# Side-chain changes in a minibinder against the toxin RelE

The target was the addiction module toxin RelE from an unclassified Candidatus Omnitrophota bacterium.

Target sequence: MLNYYENFLVYKGAHYAVYFHAETKDSSIVNEYFERCDDVAQASLLFLVKTMADIGHIYNENKFRIEDRQNKIYCFKPREERFFCFFFTGKKIIITSAYTKKKQKLDRHELKKAIQIRREYSS

Starting minibinder, 68 residues: MIVYVAVLDKKGIVAVREADVTAGLSDDETQAEVKEWVATDLPDEGIIFPDFYKSEKIAEAVRDDANS

Computed backbone of the complex, before any changes:
Amino acid sequence: MLNYYENFLVYKGAHYAVYFHAETKDSSIVNEYFERCDDVAQASLLFLVKTMADIGHIYNENKFRIEDRQNKIYCFKPREERFFCFFFTGKKIIITSAYTKKKQKLDRHELKKAIQIRREYSS
Amino acid sequence: MIVYVAVLDKKGIVAVREADVTAGLSDDETQAEVKEWVATDLPDEGIIFPDFYKSEKIAEAVRDDANS
């Protein structure tokens, strides 16, 4: 497995280091998604990421929760954005993919993408 | 100059505070000054994580979203 995510550090805190998943050493689809978000959505994600990285938990399930228990996929929920992630070895959190919520229910197609990305980290 | 700081209390509630920082600093220098301000002026506010904003409107939106 290649460690391309190491080129896309979002924030390193006291409890976790948070990264964007990267498809190549120079490109990350989810990082590009984040860069296209408006200023408030960007600021809101970074606040949640820094909270998780420095404190190790977020109490408000409307802002962070597990979405698939079998594959242990979690979701940051800044504004109307949904950033899937998982906890990886070495106190890391990998943000896999993101989408804008259009419906009340979680988008199962987008969850499947996050699960497939996590499988790339299995040895 | 005034920057806006999002702080988290021990119940997980986010509030916006105002910090008067030296004008003309880089973002890294401003972050360092905010950290010192939080440690000095807010020592009993529970869990406090200095993330600062130059716009009050953005800080309030981050607070409202985090608390929603």
């Amino acid at each position: 497995m290649l460690n391309y995510y190491e080129n896309f550090l979002v924030y390193k805190g006291a409890h976790y280091a948070v990264y964007f998943h990267a498809e190549t050493k120079d490109s990350s689809i989810v990082n590009e998604y984040f860069e296209r978000c408006d200023d408030v959505a960007q600021a809101s994600l970074l606040f949640l990421v820094k909270t998780m990285a420095d404190i190790g938990h977020i109490y408000n399930e409307n802002k962070f929760r597990i979405e698939d228990r079998q594959n242990k996929i979690y979701c940051f929920k800044p504004r109307e954005e949904r950033f899937f992630c998982f906890f990886f070895t070495g106190k890391k959190i990998i943000i896999t993919s993101a989408y804008t919520k259009k419906k009340q229910k979680l988008d199962r197609h987008e969850l499947k993408k996050a699960i497939q990305i996590r499988r790339e980290y299995s040895s | 100059m005034i920057v806006y700081v999002a702080v988290l209390d021990k119940k997980g509630i986010v509030a916006v505070r105002e910090a008067d920082v030296t004008a003309g600093l880089s973002d890294d220098e401003t972050q360092a000054e905010v950290k010192e301000w939080v440690a000095t002026d807010l020592p009993d506010e529970g869990i406090i994580f200095p993330d600062f904003y130059k716009s009050e409107k953005i800080a309030e939106a981050v607070r409202d979203d985090a608390n929603s």

The site on the target combined a largely hydrophobic helical surface (V40, A43, F47, T51 and I55, with K50 alongside) and polar loops carrying N60, K63 and R79. All structures and outcomes here were computed by modelling, not measured in an assay.

At the start, the binder's strands and second helix met around target F47, while its C-terminal end lay against the loops. Each mutant was made from, and compared with, the best design so far, called the reference. Changes were carried forward only where stated.

## The end of the binder's second helix

In the A66P mutant, predicted recognition of the target was far poorer than in the reference. Binder A66 had rested on target F47 and hydrogen bonded through its backbone to target N60, whereas the mutant could not be placed reliably. Proline lacks an amide hydrogen and restricts the backbone, so it may have distorted this end of the helix.

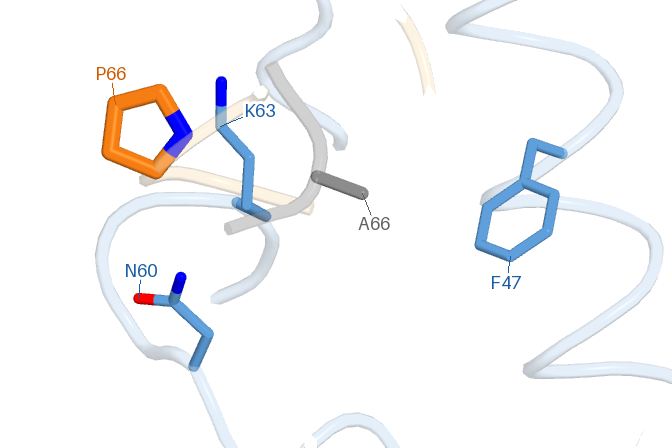
A66P laid onto the earlier pose, with the old side chain gray, the new one orange and target F47, N60 and K63 blue. Throughout, dashed lines are the polar contacts of just the one model drawn; the text goes by what most predictions agree on, which may be fewer bonds.

The D65N mutant's modelled engagement with the target faded sharply. Binder D65 had formed a salt bridge with target K63 and a hydrogen bond to the backbone of target R79. Asparagine, similar in size but neutral, gave no dependable pose, which suggested that negative charge mattered beside these basic residues.

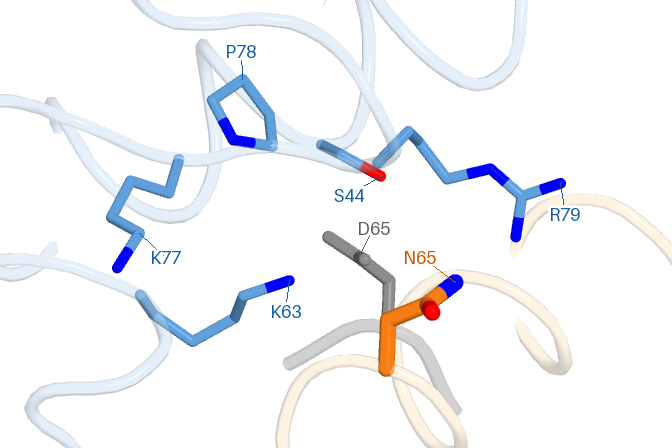
D65N laid onto the earlier pose, near target K63, P78 and R79.

When the binder carried I47M and D65E, its predicted affinity fell steeply. Binder I47, in a loop, had leaned on target I55, and the mutant's position on the target was uncertain. Glutamate kept the charge of D65 but may have carried it too far out, although the methionine could also have contributed.

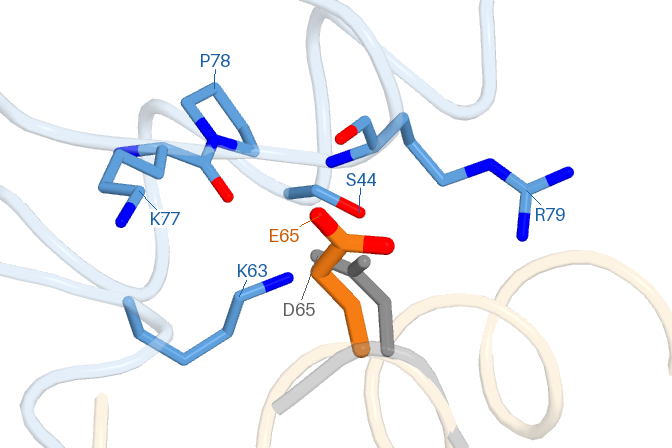
D65E laid onto the earlier pose, near target S44, K63 and R79.

## The helical face of the target and the binder's periphery

K10E with F49H left the binder's predicted hold on the target tighter, and this mutant became the reference. Binder position 10, in a loop, had no stable target contact before or after. On the third strand, F49 had grazed target D54, while H49 lightly touched target Y11, K50 and D54. Histidine may have suited these polar neighbours better, but its effect was not separated from that of K10E.

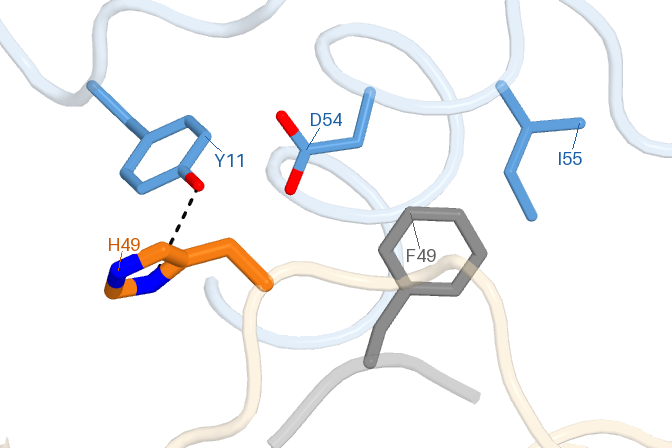
F49H beside target Y11, D54 and I55.

For mutant L8F/A66W, computed target binding was diminished. On the first strand, F8 settled against target F47 and T51, which leucine had only brushed. W66 kept alanine's contacts and reached target L48, I58 and K63, but binder S68 lost its hydrogen bond to target K63. The added bulk may have disturbed the polar contacts nearby.

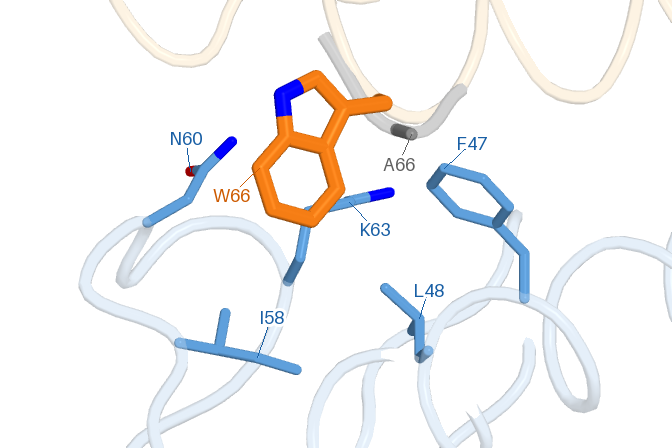
A66W among target F47, L48, I58, N60 and K63.

In the Q31M/K54E mutant, predicted recognition improved over the reference, and both changes were kept. Neither binder position, 31 in the first helix or 54 in a loop, had a lasting target contact before or after. Elsewhere, binder H49 gained packing against target T51, and binder I58 against target V40. The benefit was presumably indirect, perhaps through the binder's seating or overall charge.

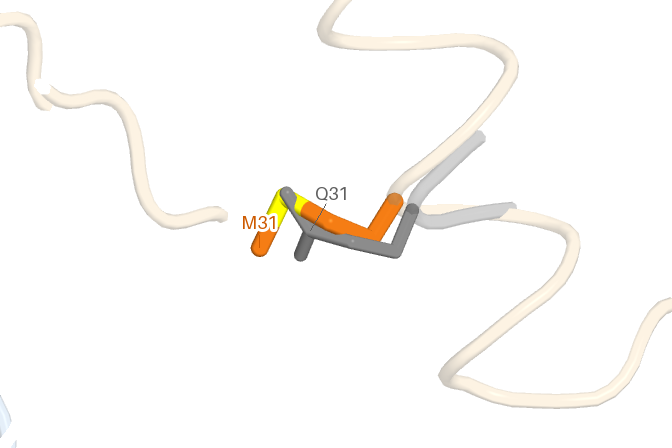
Q31M, with the old binder laid onto the new pose and no target residue close enough to draw.

The I58H/A61E mutant's modelled engagement faded greatly, and no reliable pose emerged. Both original residues, on the binder's second helix, had covered target V40, and I58 had also met target D39. Polar replacements probably suited the valine poorly, and glutamate may have been repelled by the nearby aspartate.

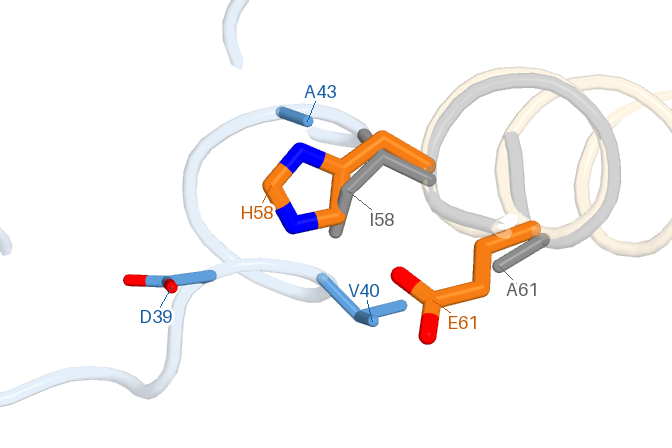
I58H and A61E laid onto the earlier pose, near target D39, V40 and A43.

When the binder carried P50A, its predicted affinity rose, making this the new reference. Neither residue at this third-strand position made steady contact with the target, so the contacts did not explain the gain. One possibility is that removing proline let the strand adopt a more favorable shape.

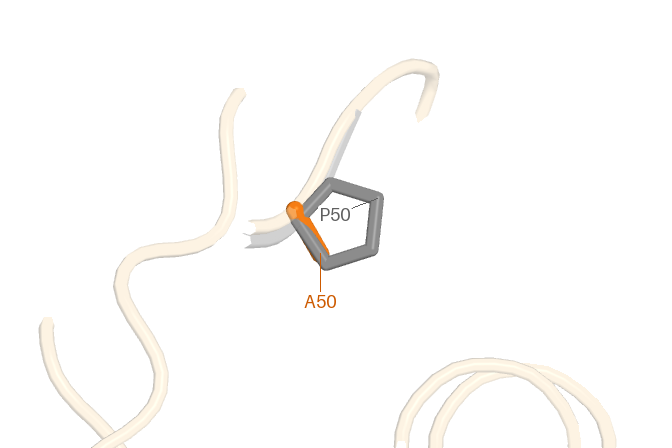
P50A, with no target residue close enough to draw.

## The target's loops and the F47 patch

D65A left the binder's predicted hold much looser. Alanine retained the backbone hydrogen bond to target K63 but lost the salt bridge, the bond to target R79 and the packing against target S44, K63, P78 and R79. Binder A66 also lost its bond to target N60, suggesting that the aspartate helped position its neighbour.

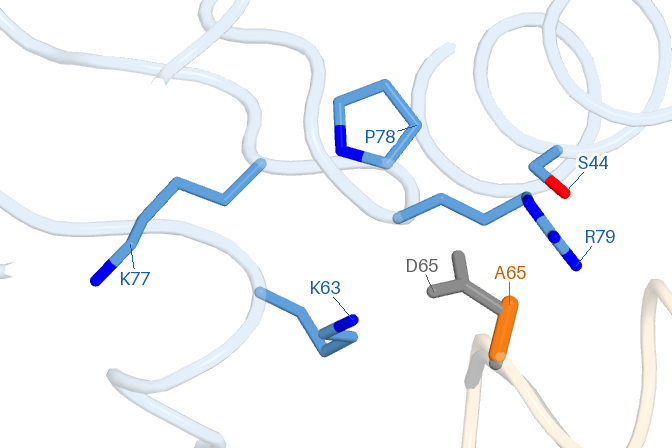
D65A near target S44, K63, P78 and R79.

For mutant I48L/V62E, computed binding was greatly diminished, with no trustworthy placement on the target. Binder I48, on the third strand, had only skimmed target I55 and Y59, whereas V62, on the second helix, had sat against target A43 and F47. Burying a charge on that hydrophobic patch was the likelier cause, though V62E was not tested alone.

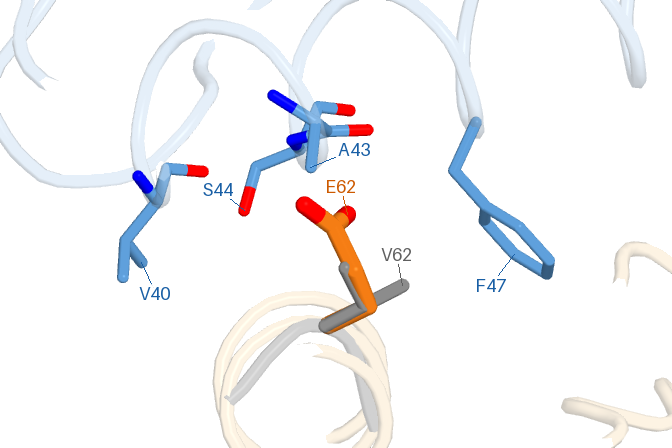
V62E laid onto the earlier pose, near target V40, A43, S44 and F47.

In the G12S/A66L mutant, predicted recognition was poorer than in the reference. On the second strand, S12 added only a glancing contact with target N60 to glycine's faint one with Y59. L66 kept alanine's contacts and reached target L48. Some contacts formed elsewhere, but binder V14, H49 and I58 lost their packing against target F47, I55 and V40, respectively. The larger residue at 66 may have shifted the binder.

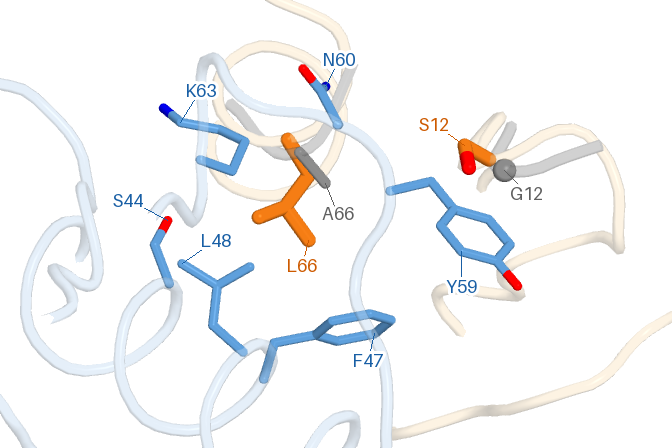
A66L and G12S near target F47, L48, Y59 and N60.

The I48W/D65I mutant's modelled engagement faded sharply. Binder W48 lay against target Y59 more fully than isoleucine had. I65 still contacted target S44 and R79, but its side chain could form neither the salt bridge to K63 nor the hydrogen bond to R79. Hydrophobic contact apparently did not make up for these polar interactions.

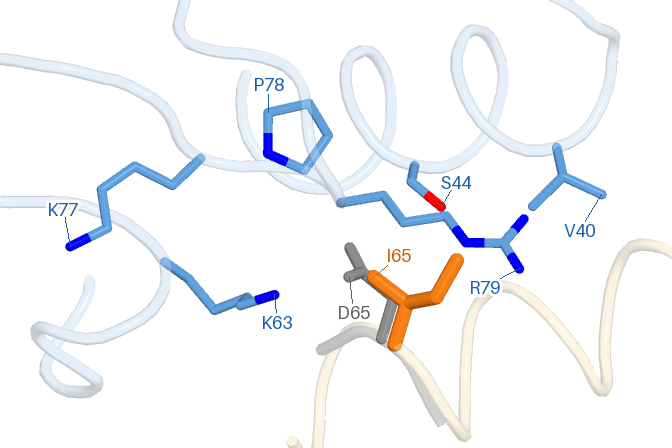
D65I near target S44, K63 and R79.

When the binder carried A6F and S68H, its predicted affinity fell markedly. On the first strand, F6 met target F47 as alanine had. At the C-terminus, H68 exchanged serine's hydrogen bonds to target N60 and K63 for a backbone bond to target N62. New contacts formed around target A43 and S44, but binder D65 lost packing against target K63 and P78. Either larger side chain could have displaced the helix.

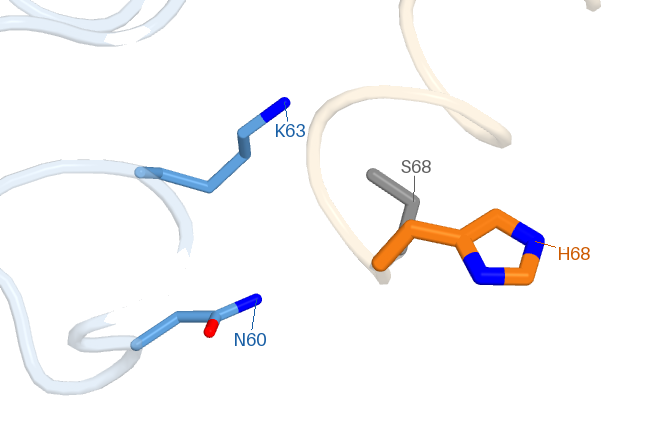
S68H beside target N60 and K63.

D65Y left the binder's predicted hold far looser. Tyrosine kept aspartate's packing partners, added target L48 and hydrogen bonded to the backbone of target K77 instead of R79. However, the salt bridge was gone, and binder A6 and A66 no longer rested on target F47. Both the lost charge and the added bulk probably counted.

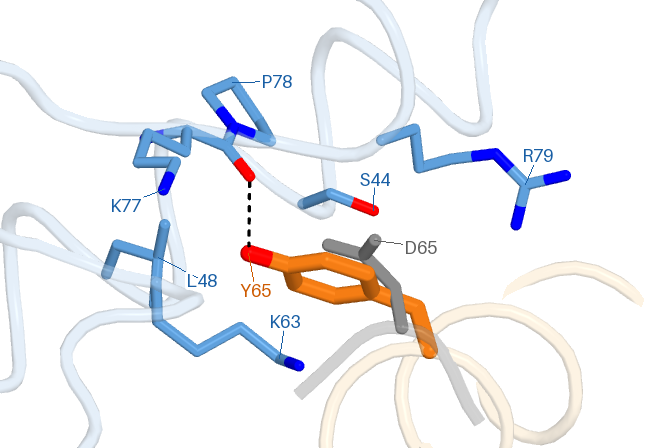
D65Y among target L48, K63, K77, P78 and R79.

## The binder's strands and the adjoining helix

For mutant D51S/Y53G, computed binding was greatly diminished. On the third strand, binder D51 had lain against target F47 and formed a salt bridge with target K50, whereas serine merely grazed F47. Glycine removed the light contacts of Y53 with target A43 and F47. The lost charge pair, a more flexible strand or both could have been responsible.

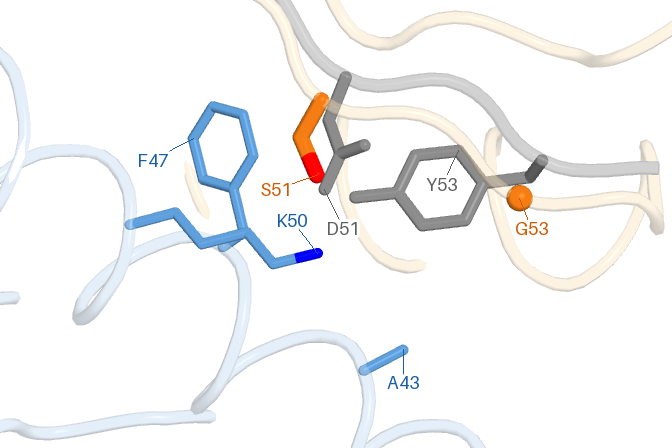
D51S and Y53G near target A43, F47 and K50.

In the I48L/D65E mutant, predicted recognition was far poorer than in the reference. Binder L48 made firmer contact with target I55 than isoleucine had. E65 preserved the salt bridge and hydrogen bonds but lost packing against target S44, K63 and P78, suggesting a poorer fit for the longer side chain.

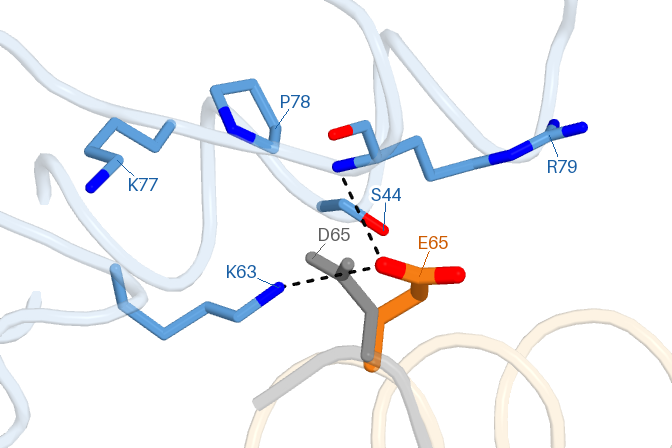
D65E near target S44, K63, P78 and R79.

The L8N/D51P mutant's modelled engagement faded substantially. Binder N8 pressed on target F47, which leucine had touched only lightly. P51 also met F47, but the salt bridge to target K50 was lost, as it had been with serine. That shared loss suggested a role for the charge, although a proline in the strand or a polar amide against the aromatic ring may also have been costly.

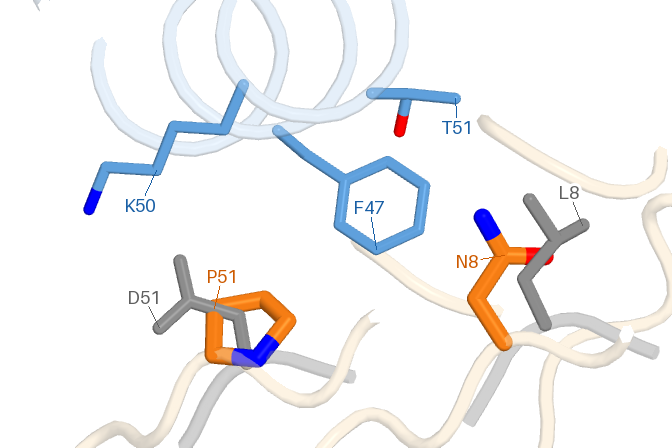
D51P and L8N near target F47, K50 and T51.

When the binder carried D65E alone, its predicted affinity fell steeply. Glutamate formed salt bridges with both target K63 and R79, yet again lost packing against target S44, K63 and P78, while binder I58 lost its packing against target V40. This change was thus sufficient for a large predicted loss, implying that side-chain length mattered as well as charge.

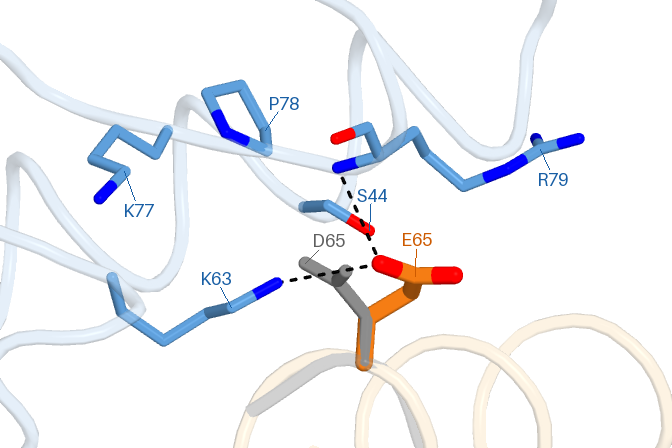
D65E beside target S44, K63, K77, P78 and R79.

G12L with A66V left the binder's predicted hold looser. Binder L12 made fuller contact with target Y59, and V66 added target L48 to alanine's partners. Despite gains elsewhere, binder D65 lost packing against target K63 and P78, and binder I58 against target V40. Crowding at position 66 was plausible, but valine, like leucine and tryptophan, was tested only alongside another change.

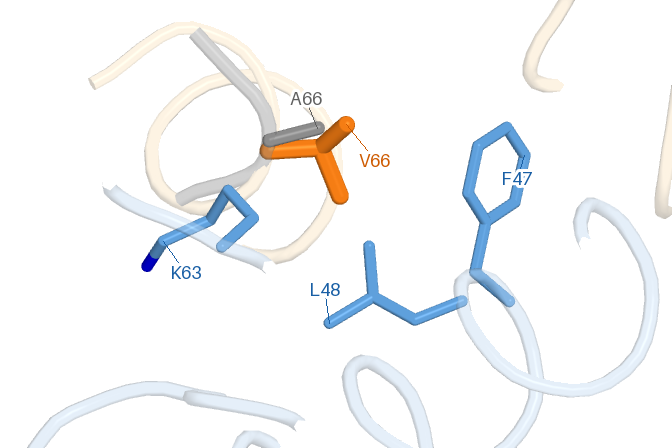
A66V near target F47, L48 and K63.

## The whole interface

The best design carried K10E, Q31M, F49H, P50A and K54E, and was predicted to bind far better than the start.

Final sequence: MIVYVAVLDEKGIVAVREADVTAGLSDDETMAEVKEWVATDLPDEGIIHADFYESEKIAEAVRDDANS

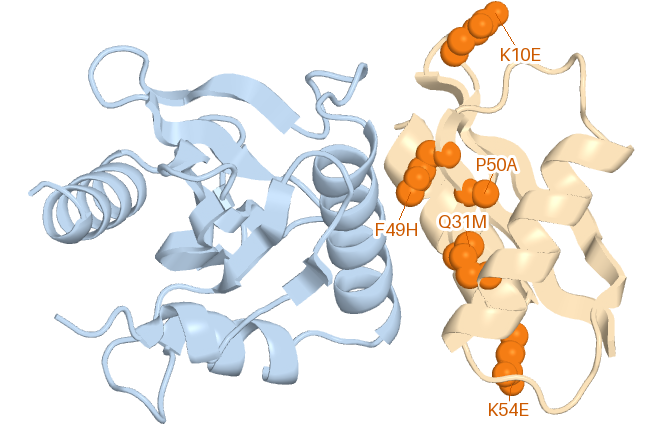
The whole final complex, with the target pale blue, the binder pale orange and the side chains that differ from the start as orange spheres.

This interface was modelled with confidence. Binder H49 now lay against target F47, K50, T51 and I55 and hydrogen bonded to T51, while the backbone of binder E10 bonded to target Y59.

Against this target, the predictions most clearly favored aspartate at binder position 65, a short acidic side chain fitted against target K63, P78 and R79. Neutral, hydrophobic and longer acidic replacements all fared far worse. They also favored compact nonpolar binder residues around target F47 (A6, V14, V62 and A66) and nonpolar cover for target V40 (binder I58 and A61). The preferred polar partners were binder H49 beside target T51, D51 opposite target K50, and S68 at target N60 and K63. Support for these positions was less direct, coming mostly from paired changes or modelled contacts.

The predictions disfavored proline at binder position 66, new charges facing the hydrophobic patch, and bulkier side chains around target F47, even when these added contacts. They favored leaving that core intact and adjusting the third strand and positions away from the interface.